The surface this nanobody covers on its target, a SpoIIAA-like protein, runs from the end of a helix across neighbouring strands to an acidic tail. It offers hydrophobic side chains, exposed backbone and several carboxylates. All structures and binding effects here are computed, and none is measured.

Target: MPIDQTTYKGKKIITVSYEDFQSKELMIESAKRLADYILSQPEDHIRVFMDLNEALGSREFMAASKAARLRVYAEKTTTSAAIGVTGMKKVLLKGYNAISKSKGVVPFDTKEQALEYLISDGEE

Starting nanobody: QVQLQESGGGLVQSGGSLRLSCAASRNNVTFLRVGWYRQAPGNQRELVASIRSSGLIYYVDSVKGRFTISRDIAENTVYLQMNSLNPEDTAVYYCKGITRRRRKFDAYWGKGTQVTVSS

Residues are numbered sequentially along each chain, not by an antibody scheme. Every swap is in the binder, and each design is built from and compared with the best design so far.

## Design 1: Positions 56 and 102

In CDR2, Leu56 rests against the target's Leu70 and Tyr73, while Arg102 in CDR3 grazes the target's tail. What do Leu56→Thr and Arg102→Ser do?

Result: Predicted binding is reduced, and no reliable pose emerges. Lost hydrophobic contact or lost charge near the acidic tail could be responsible.

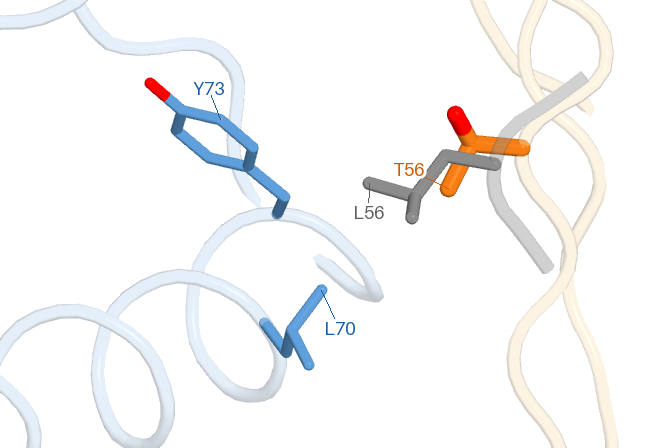
Leu56→Thr beside target Leu70 and Tyr73, with the old side chain gray, the new one orange and target residues blue. Only one of the repeated predictions is pictured each time, with dashes for its possible hydrogen bonds; only those that persist from model to model count as bonds in the text.

## Design 2: Two arginines

Arg52 in CDR2 hydrogen-bonds to the backbone of target Tyr73 and Lys76, and Arg103 in CDR3 to that of target Ser120. How do Arg52→Tyr and Arg103→Lys fare?

Result: Predicted affinity falls. The binder cannot be placed with confidence, so the cause stays open.

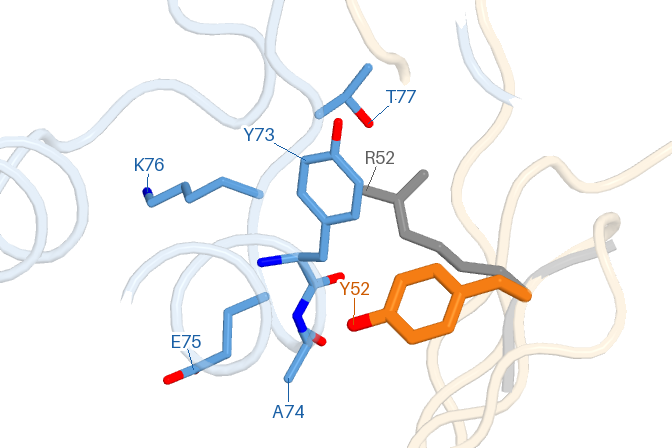
Arg52→Tyr, laid onto the earlier pose, near target Tyr73 and Lys76.

## Design 3: Basic residues in CDR3

Lys96 forms a salt bridge with target Asp44, and Arg102 brushes the tail. What follows from Lys96→Tyr and Arg102→Lys?

Result: Predicted binding is reduced, with no dependable pose. Tyrosine cannot form the salt bridge, which may contribute.

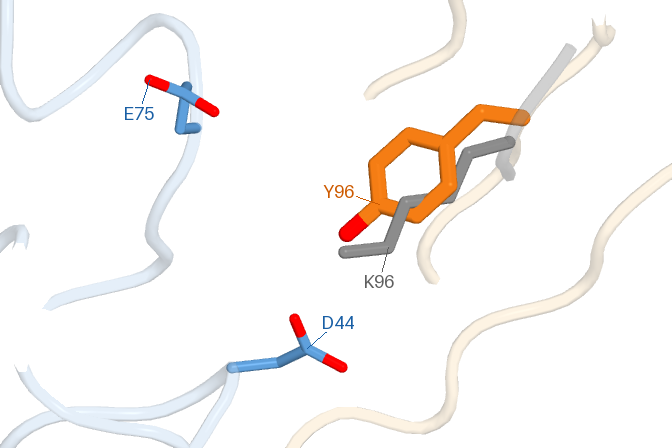
Lys96→Tyr, overlaid on the earlier pose, near target Asp44 and Glu75.

## Design 4: Across two loops

In CDR2, Ser50 hydrogen-bonds to the backbone of target Ala74, and Tyr58 lies against target Arg71 and Ala74. Phe105 in CDR3 covers target His45 and Thr77. What about Ser50→Tyr, Tyr58→Arg and Phe105→Val?

Result: Predicted affinity falls, and the pose is uncertain. Crowding at 50 or the loss of either aromatic ring might explain it.

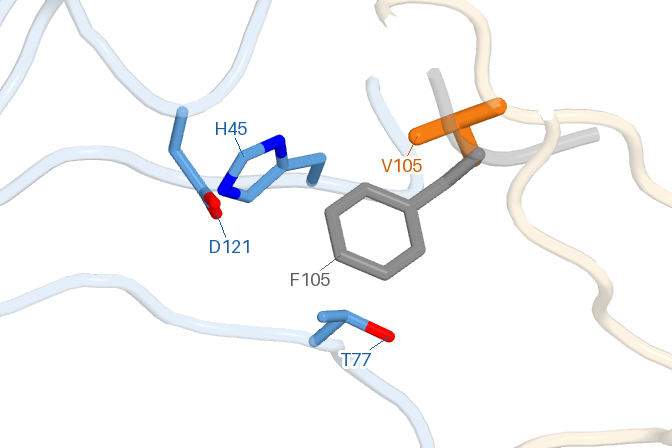
Phe105→Val, placed on the earlier pose, with target His45, Thr77 and Asp121.

## Design 5: An acid and a hydroxyl

Ser54 in CDR2 only skims target Lys101, while Phe105 sits on the strands. Where do Ser54→Asp and Phe105→Tyr lead?

Result: Predicted binding is improved, and both swaps are kept. Tyr105 retains target His45 and Thr77 and adds Gly122, although binder Arg52 loses its backbone hydrogen bonds. Asp54 makes only faint contacts, but its charge may suit target Lys101.

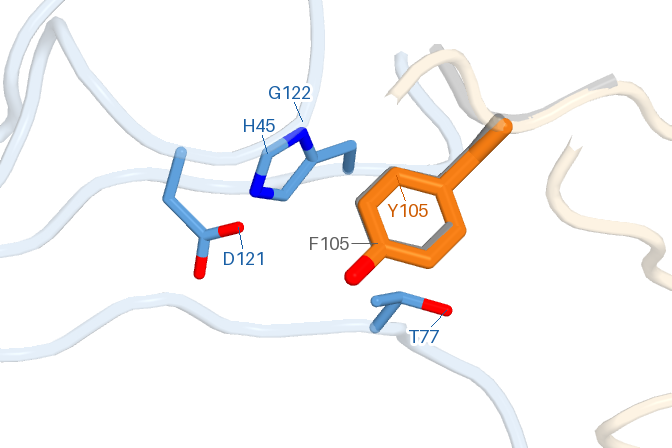
Phe105→Tyr among target His45, Thr77, Asp121 and Gly122.

## Design 6: Positions 33 and 98

Arg33 in CDR1 lies along target residues 74 to 76, hydrogen-bonding to Thr77 and the Glu75 backbone. Ile98 in CDR3 touches target Asp44. What happens with Arg33→Asn and Ile98→Leu?

Result: Predicted affinity rises, and both swaps carry forward. Asn33 hydrogen-bonds to the backbone of target Tyr73, and Leu98 reaches target Asp44, Lys76 and Thr77. Binder Leu32 and Asp54 settle against target Thr77 and Lys101 respectively. A closer fit here may outweigh the tail contacts that disappear.

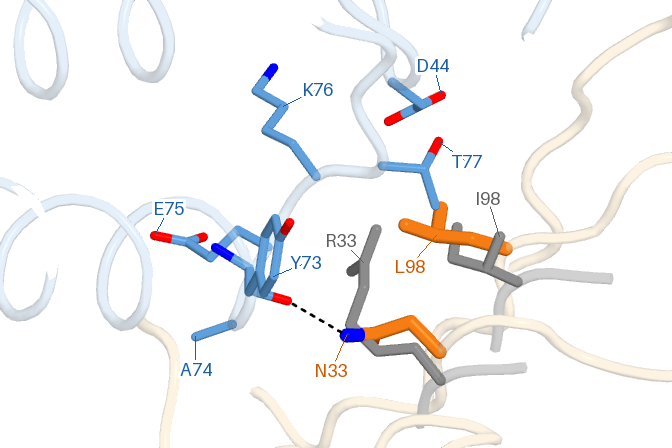
Arg33→Asn and Ile98→Leu with target Asp44 and Tyr73 through Thr77.

## Design 7: Charges in CDR2

Arg52 now leans on target Tyr73, while Asp54 hydrogen-bonds to target Ser100 and touches Lys101. What would you expect from Arg52→Lys and Asp54→His?

Result: Predicted binding is reduced. Lys52 gains hydrogen bonds to the backbone of target Tyr73 and Lys76, but His54 lacks the bond to target Ser100. Losing that bond and the negative charge may cost more than lysine returns.

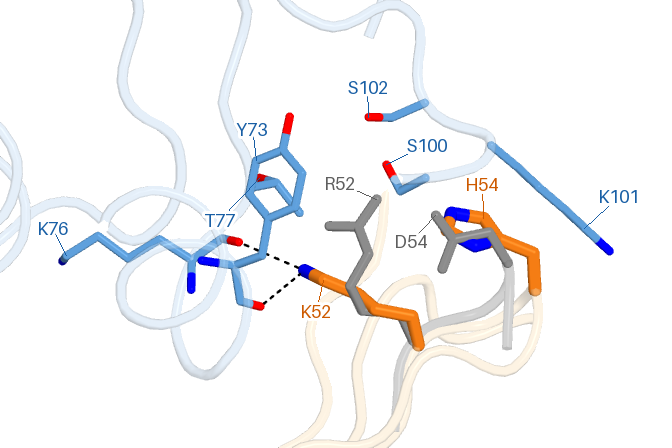
Arg52→Lys and Asp54→His near target Tyr73, Lys76, Ser100 and Lys101.

## Design 8: Two asparagines

Leu32 in CDR1 contacts target Thr77, and Tyr105 contacts target His45, Thr77 and Asp121. How does the binder respond to Leu32→Asn and Tyr105→Asn?

Result: Predicted binding is essentially unchanged, and neither swap is kept. Both positions largely let go, but binder Arg100 now hydrogen-bonds to target His45, perhaps compensating.

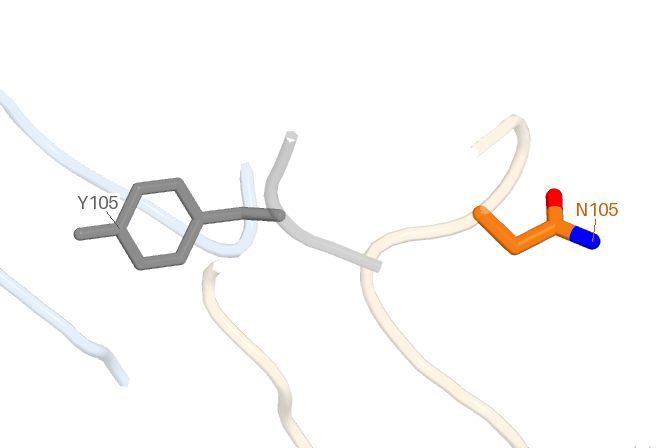
Tyr105→Asn, with the old binder laid onto the new pose and no target residue close enough to draw.

## Design 9: Positions 56 and 100

Leu56 touches target Leu70, and Arg100 in CDR3 hydrogen-bonds to the backbone of target Asp121. What comes of Leu56→Tyr and Arg100→Ala?

Result: Predicted affinity falls. Tyr56 still meets target Leu70, but Ala100 hardly reaches the tail, and binder Arg103 loses a salt bridge to target Glu123. A looser hold on the tail is a plausible cause.

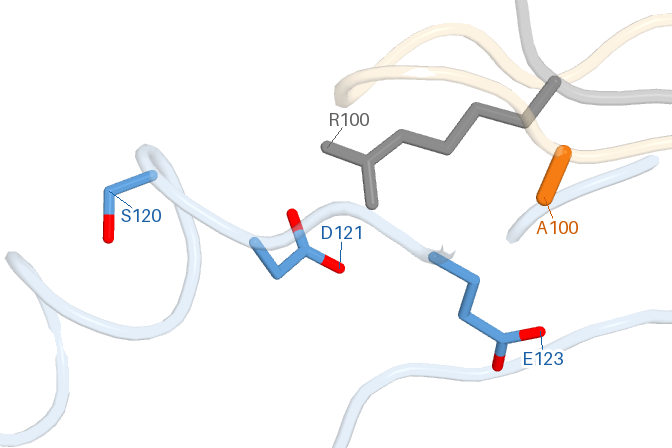
Arg100→Ala near target Ser120, Asp121 and Glu123.

## Design 10: Positions 52, 57 and 101

Arg52 rests on target Tyr73, whereas Ile57 in CDR2 and Arg101 in CDR3 have no lasting contact. What do Arg52→Leu, Ile57→Thr and Arg101→Ser bring?

Result: Predicted binding is improved, and all three stay. Leu52 spans target Leu70 and Tyr73, Thr57 grazes that same leucine, and Ser101 remains free. Binder Arg100 regains a salt bridge to target Asp121. Leucine probably suits the hydrophobic helix face, though its share is not isolated.

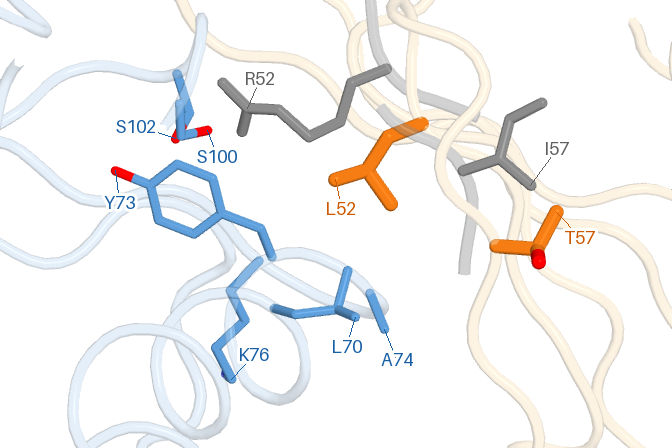
Arg52→Leu and Ile57→Thr by target Leu70 and Tyr73.

## Design 11: Positions 100 and 107

Arg100 pairs with target Asp121 but also lies near the target's positive Lys103. Ala107 in CDR3 scarcely reaches target Asp44. How do Arg100→Lys and Ala107→His turn out?

Result: Predicted affinity rises, and both are retained. Lys100 keeps the salt bridge without the close like charge. His107 lies against target Asp44 and hydrogen-bonds to it, while binder Lys96 loses its bridge to that acid. Either swap could supply the gain.

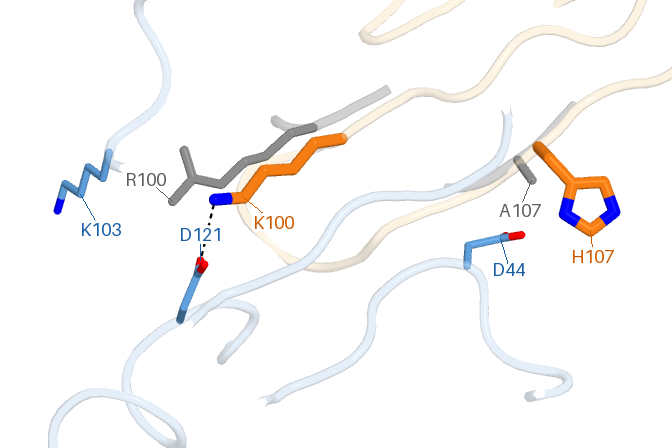
Arg100→Lys and Ala107→His with target Asp44, Lys103 and Asp121.

## Design 12: Positions 50 and 105

Ser50 still bonds to the backbone of target Ala74, and Tyr105 covers target His45 and Thr77. What is the effect of Ser50→Asp and Tyr105→Leu?

Result: Predicted binding is greatly reduced, and the binder sits differently. Asp50 meets target Gly87 and Met88, while Leu105 meets target Glu19 and Gln22. The original site may have no room for a charge beside the helix backbone.

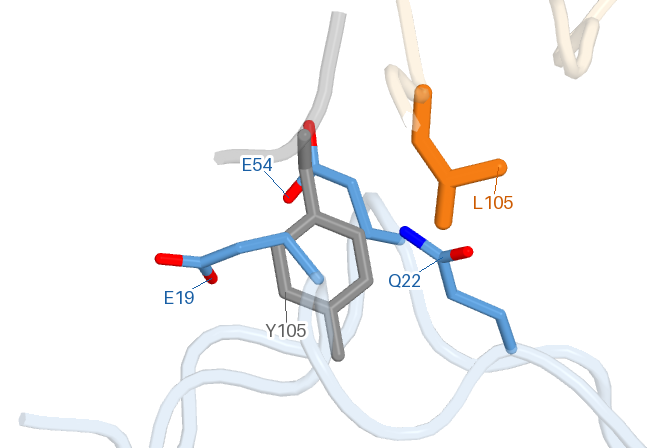
Tyr105→Leu, with the old binder laid onto the new pose, near target Glu19, Gln22 and Glu54.

## Design 13: Positions 52 and 103

Leu52 covers target Leu70 and Tyr73, and Arg103 touches target Glu124. Which way do Leu52→Ala and Arg103→Lys move the prediction?

Result: Predicted affinity falls. Ala52 loses contact, binder Lys103 only brushes the tail, and Lys100 switches from target Asp121 to Glu123. Alanine is probably too short to cover the helix patch.

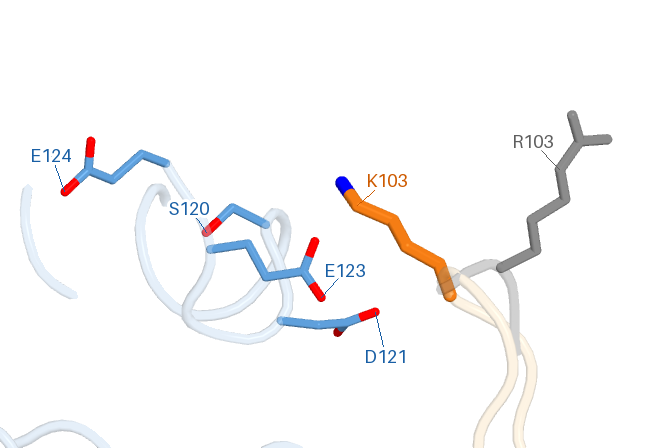
Arg103→Lys alongside target Ser120, Asp121, Glu123 and Glu124.

## Design 14: Two tyrosines

Tyr58 lies across target Leu70, Arg71 and Ala74, and Tyr105 across target His45 and Thr77. What if both become charged, through Tyr58→Glu and Tyr105→Arg?

Result: Predicted affinity falls sharply, leaving no trustworthy pose. Since design 8 tolerates losing the ring at 105, suspicion leans toward 58, though arginine could bring its own penalty.

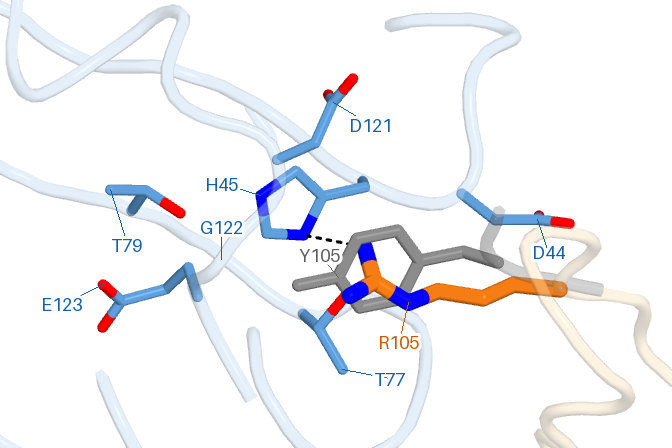
Tyr105→Arg near target His45, Thr77 and Asp121.

## Design 15: Positions 58 and 103

Tyr58 sits on the target helix, and Arg103 against target Glu124. What happens when Tyr58→Glu comes with Arg103→Tyr?

Result: Again predicted binding is greatly reduced, and placement is unreliable. The shared swap suggests that glutamate is a poor substitute for a broad ring on this helix.

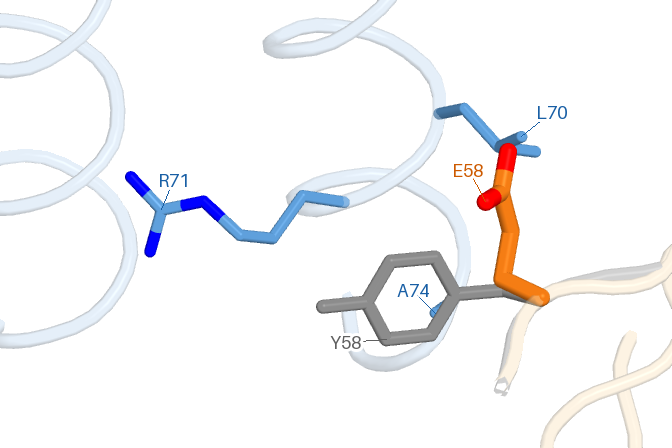
Tyr58→Glu, superimposed on the earlier pose, with target Leu70, Arg71 and Ala74.

## Design 16: Ring and branch

Tyr58 covers the helix, while Leu98 fits among target Asp44, Lys76 and Thr77. How do the hydrophobic swaps Tyr58→Leu and Leu98→Phe compare?

Result: Predicted affinity falls steeply, without a convincing pose. Leucine may cover too little at 58, or phenylalanine may crowd the space at 98.

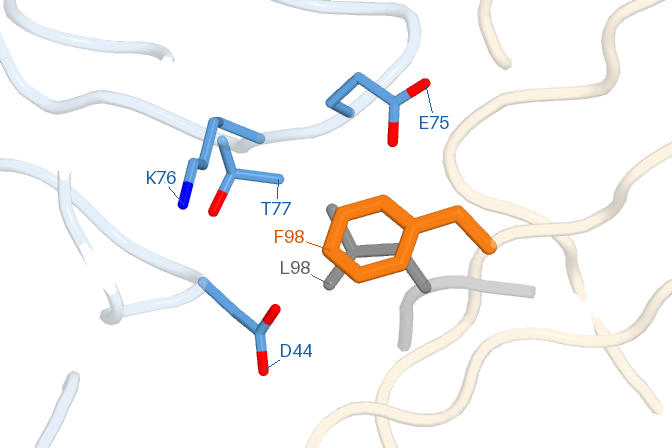
Leu98→Phe amid target Asp44, Glu75, Lys76 and Thr77.

## Design 17: Along CDR3

Arg103 touches target Glu124. Asp106 lightly contacts target Asp44, to which His107 hydrogen-bonds. What do you make of Arg103→Gly, Asp106→Asn and His107→Ala?

Result: Predicted binding is reduced. Gly103 and Asn106 make no stable contact, Ala107 only skims target Asp44, and binder Lys100 loses its salt bridge. Binder Lys96 pairs with target Asp44 again, apparently too little to offset these losses.

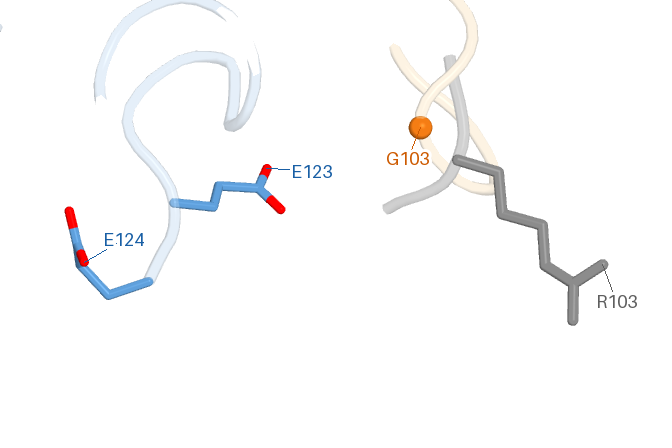
Arg103→Gly next to target Glu123 and Glu124.

## Design 18: Positions 102 and 106

Arg102 has no regular partner, and Asp106 just reaches target Asp44. What do Arg102→His and the charge reversal Asp106→Lys do?

Result: Predicted binding is about unchanged, and neither swap is adopted. His102 stays free and Lys106 only grazes target Asp44, so both probably lie too far out to matter much.

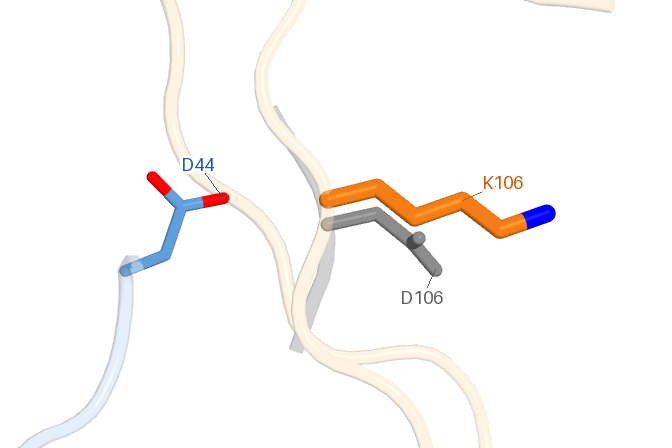
Asp106→Lys near target Asp44.

## What the target wants

The best design overall is design 11, whose predicted binding is greatly improved over the start. It carries Arg33→Asn, Arg52→Leu, Ser54→Asp, Ile57→Thr, Ile98→Leu, Arg100→Lys, Arg101→Ser, Phe105→Tyr and Ala107→His, and its interface is modelled with confidence.

Final nanobody: QVQLQESGGGLVQSGGSLRLSCAASRNNVTFLNVGWYRQAPGNQRELVASILSDGLTYYVDSVKGRFTISRDIAENTVYLQMNSLNPEDTAVYYCKGLTKSRRKYDHYWGKGTQVTVSS

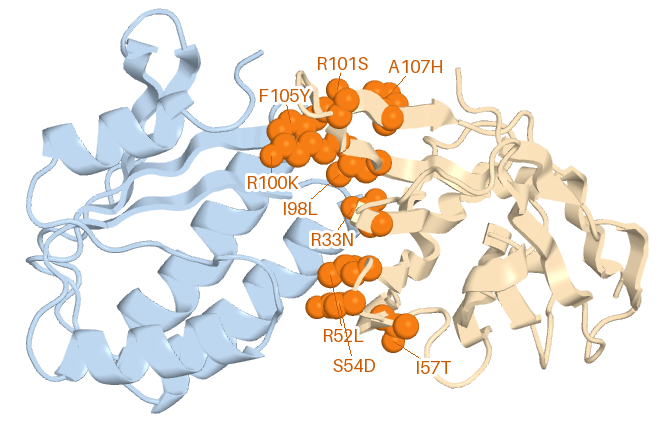
The whole final complex, with the target pale blue, the binder pale orange and side chains that differ from the start as orange spheres.

Because the swaps always come in groups, each preference is an inference. On the target's helix face of Leu70, Arg71, Tyr73 and Ala74, the predictions favor hydrophobic cover from binder Leu52 and Tyr58. Small, neutral polar side chains, Asn33 and Ser50, hydrogen-bond to the exposed backbone, while framework Tyr37 and Leu47 meet target Glu75.

Around target Asp44 and Thr77, they favor a leucine at binder position 98 and a hydrogen-bonding histidine at 107. Toward the acidic tail they favor a positive charge at 100, with lysine pairing with target Asp121. An aspartate at 54 appears to suit target Ser100 and Lys101. Tyrosine at 105 fits the strands but seems replaceable in some settings, and positions 102 and 106 look permissive.

The predictions argue most strongly against designs that replace Tyr58, put an acid at 50 or place a ring at 98. They also discourage bulk at 50 and trimming 52, 100 or 107 to alanine.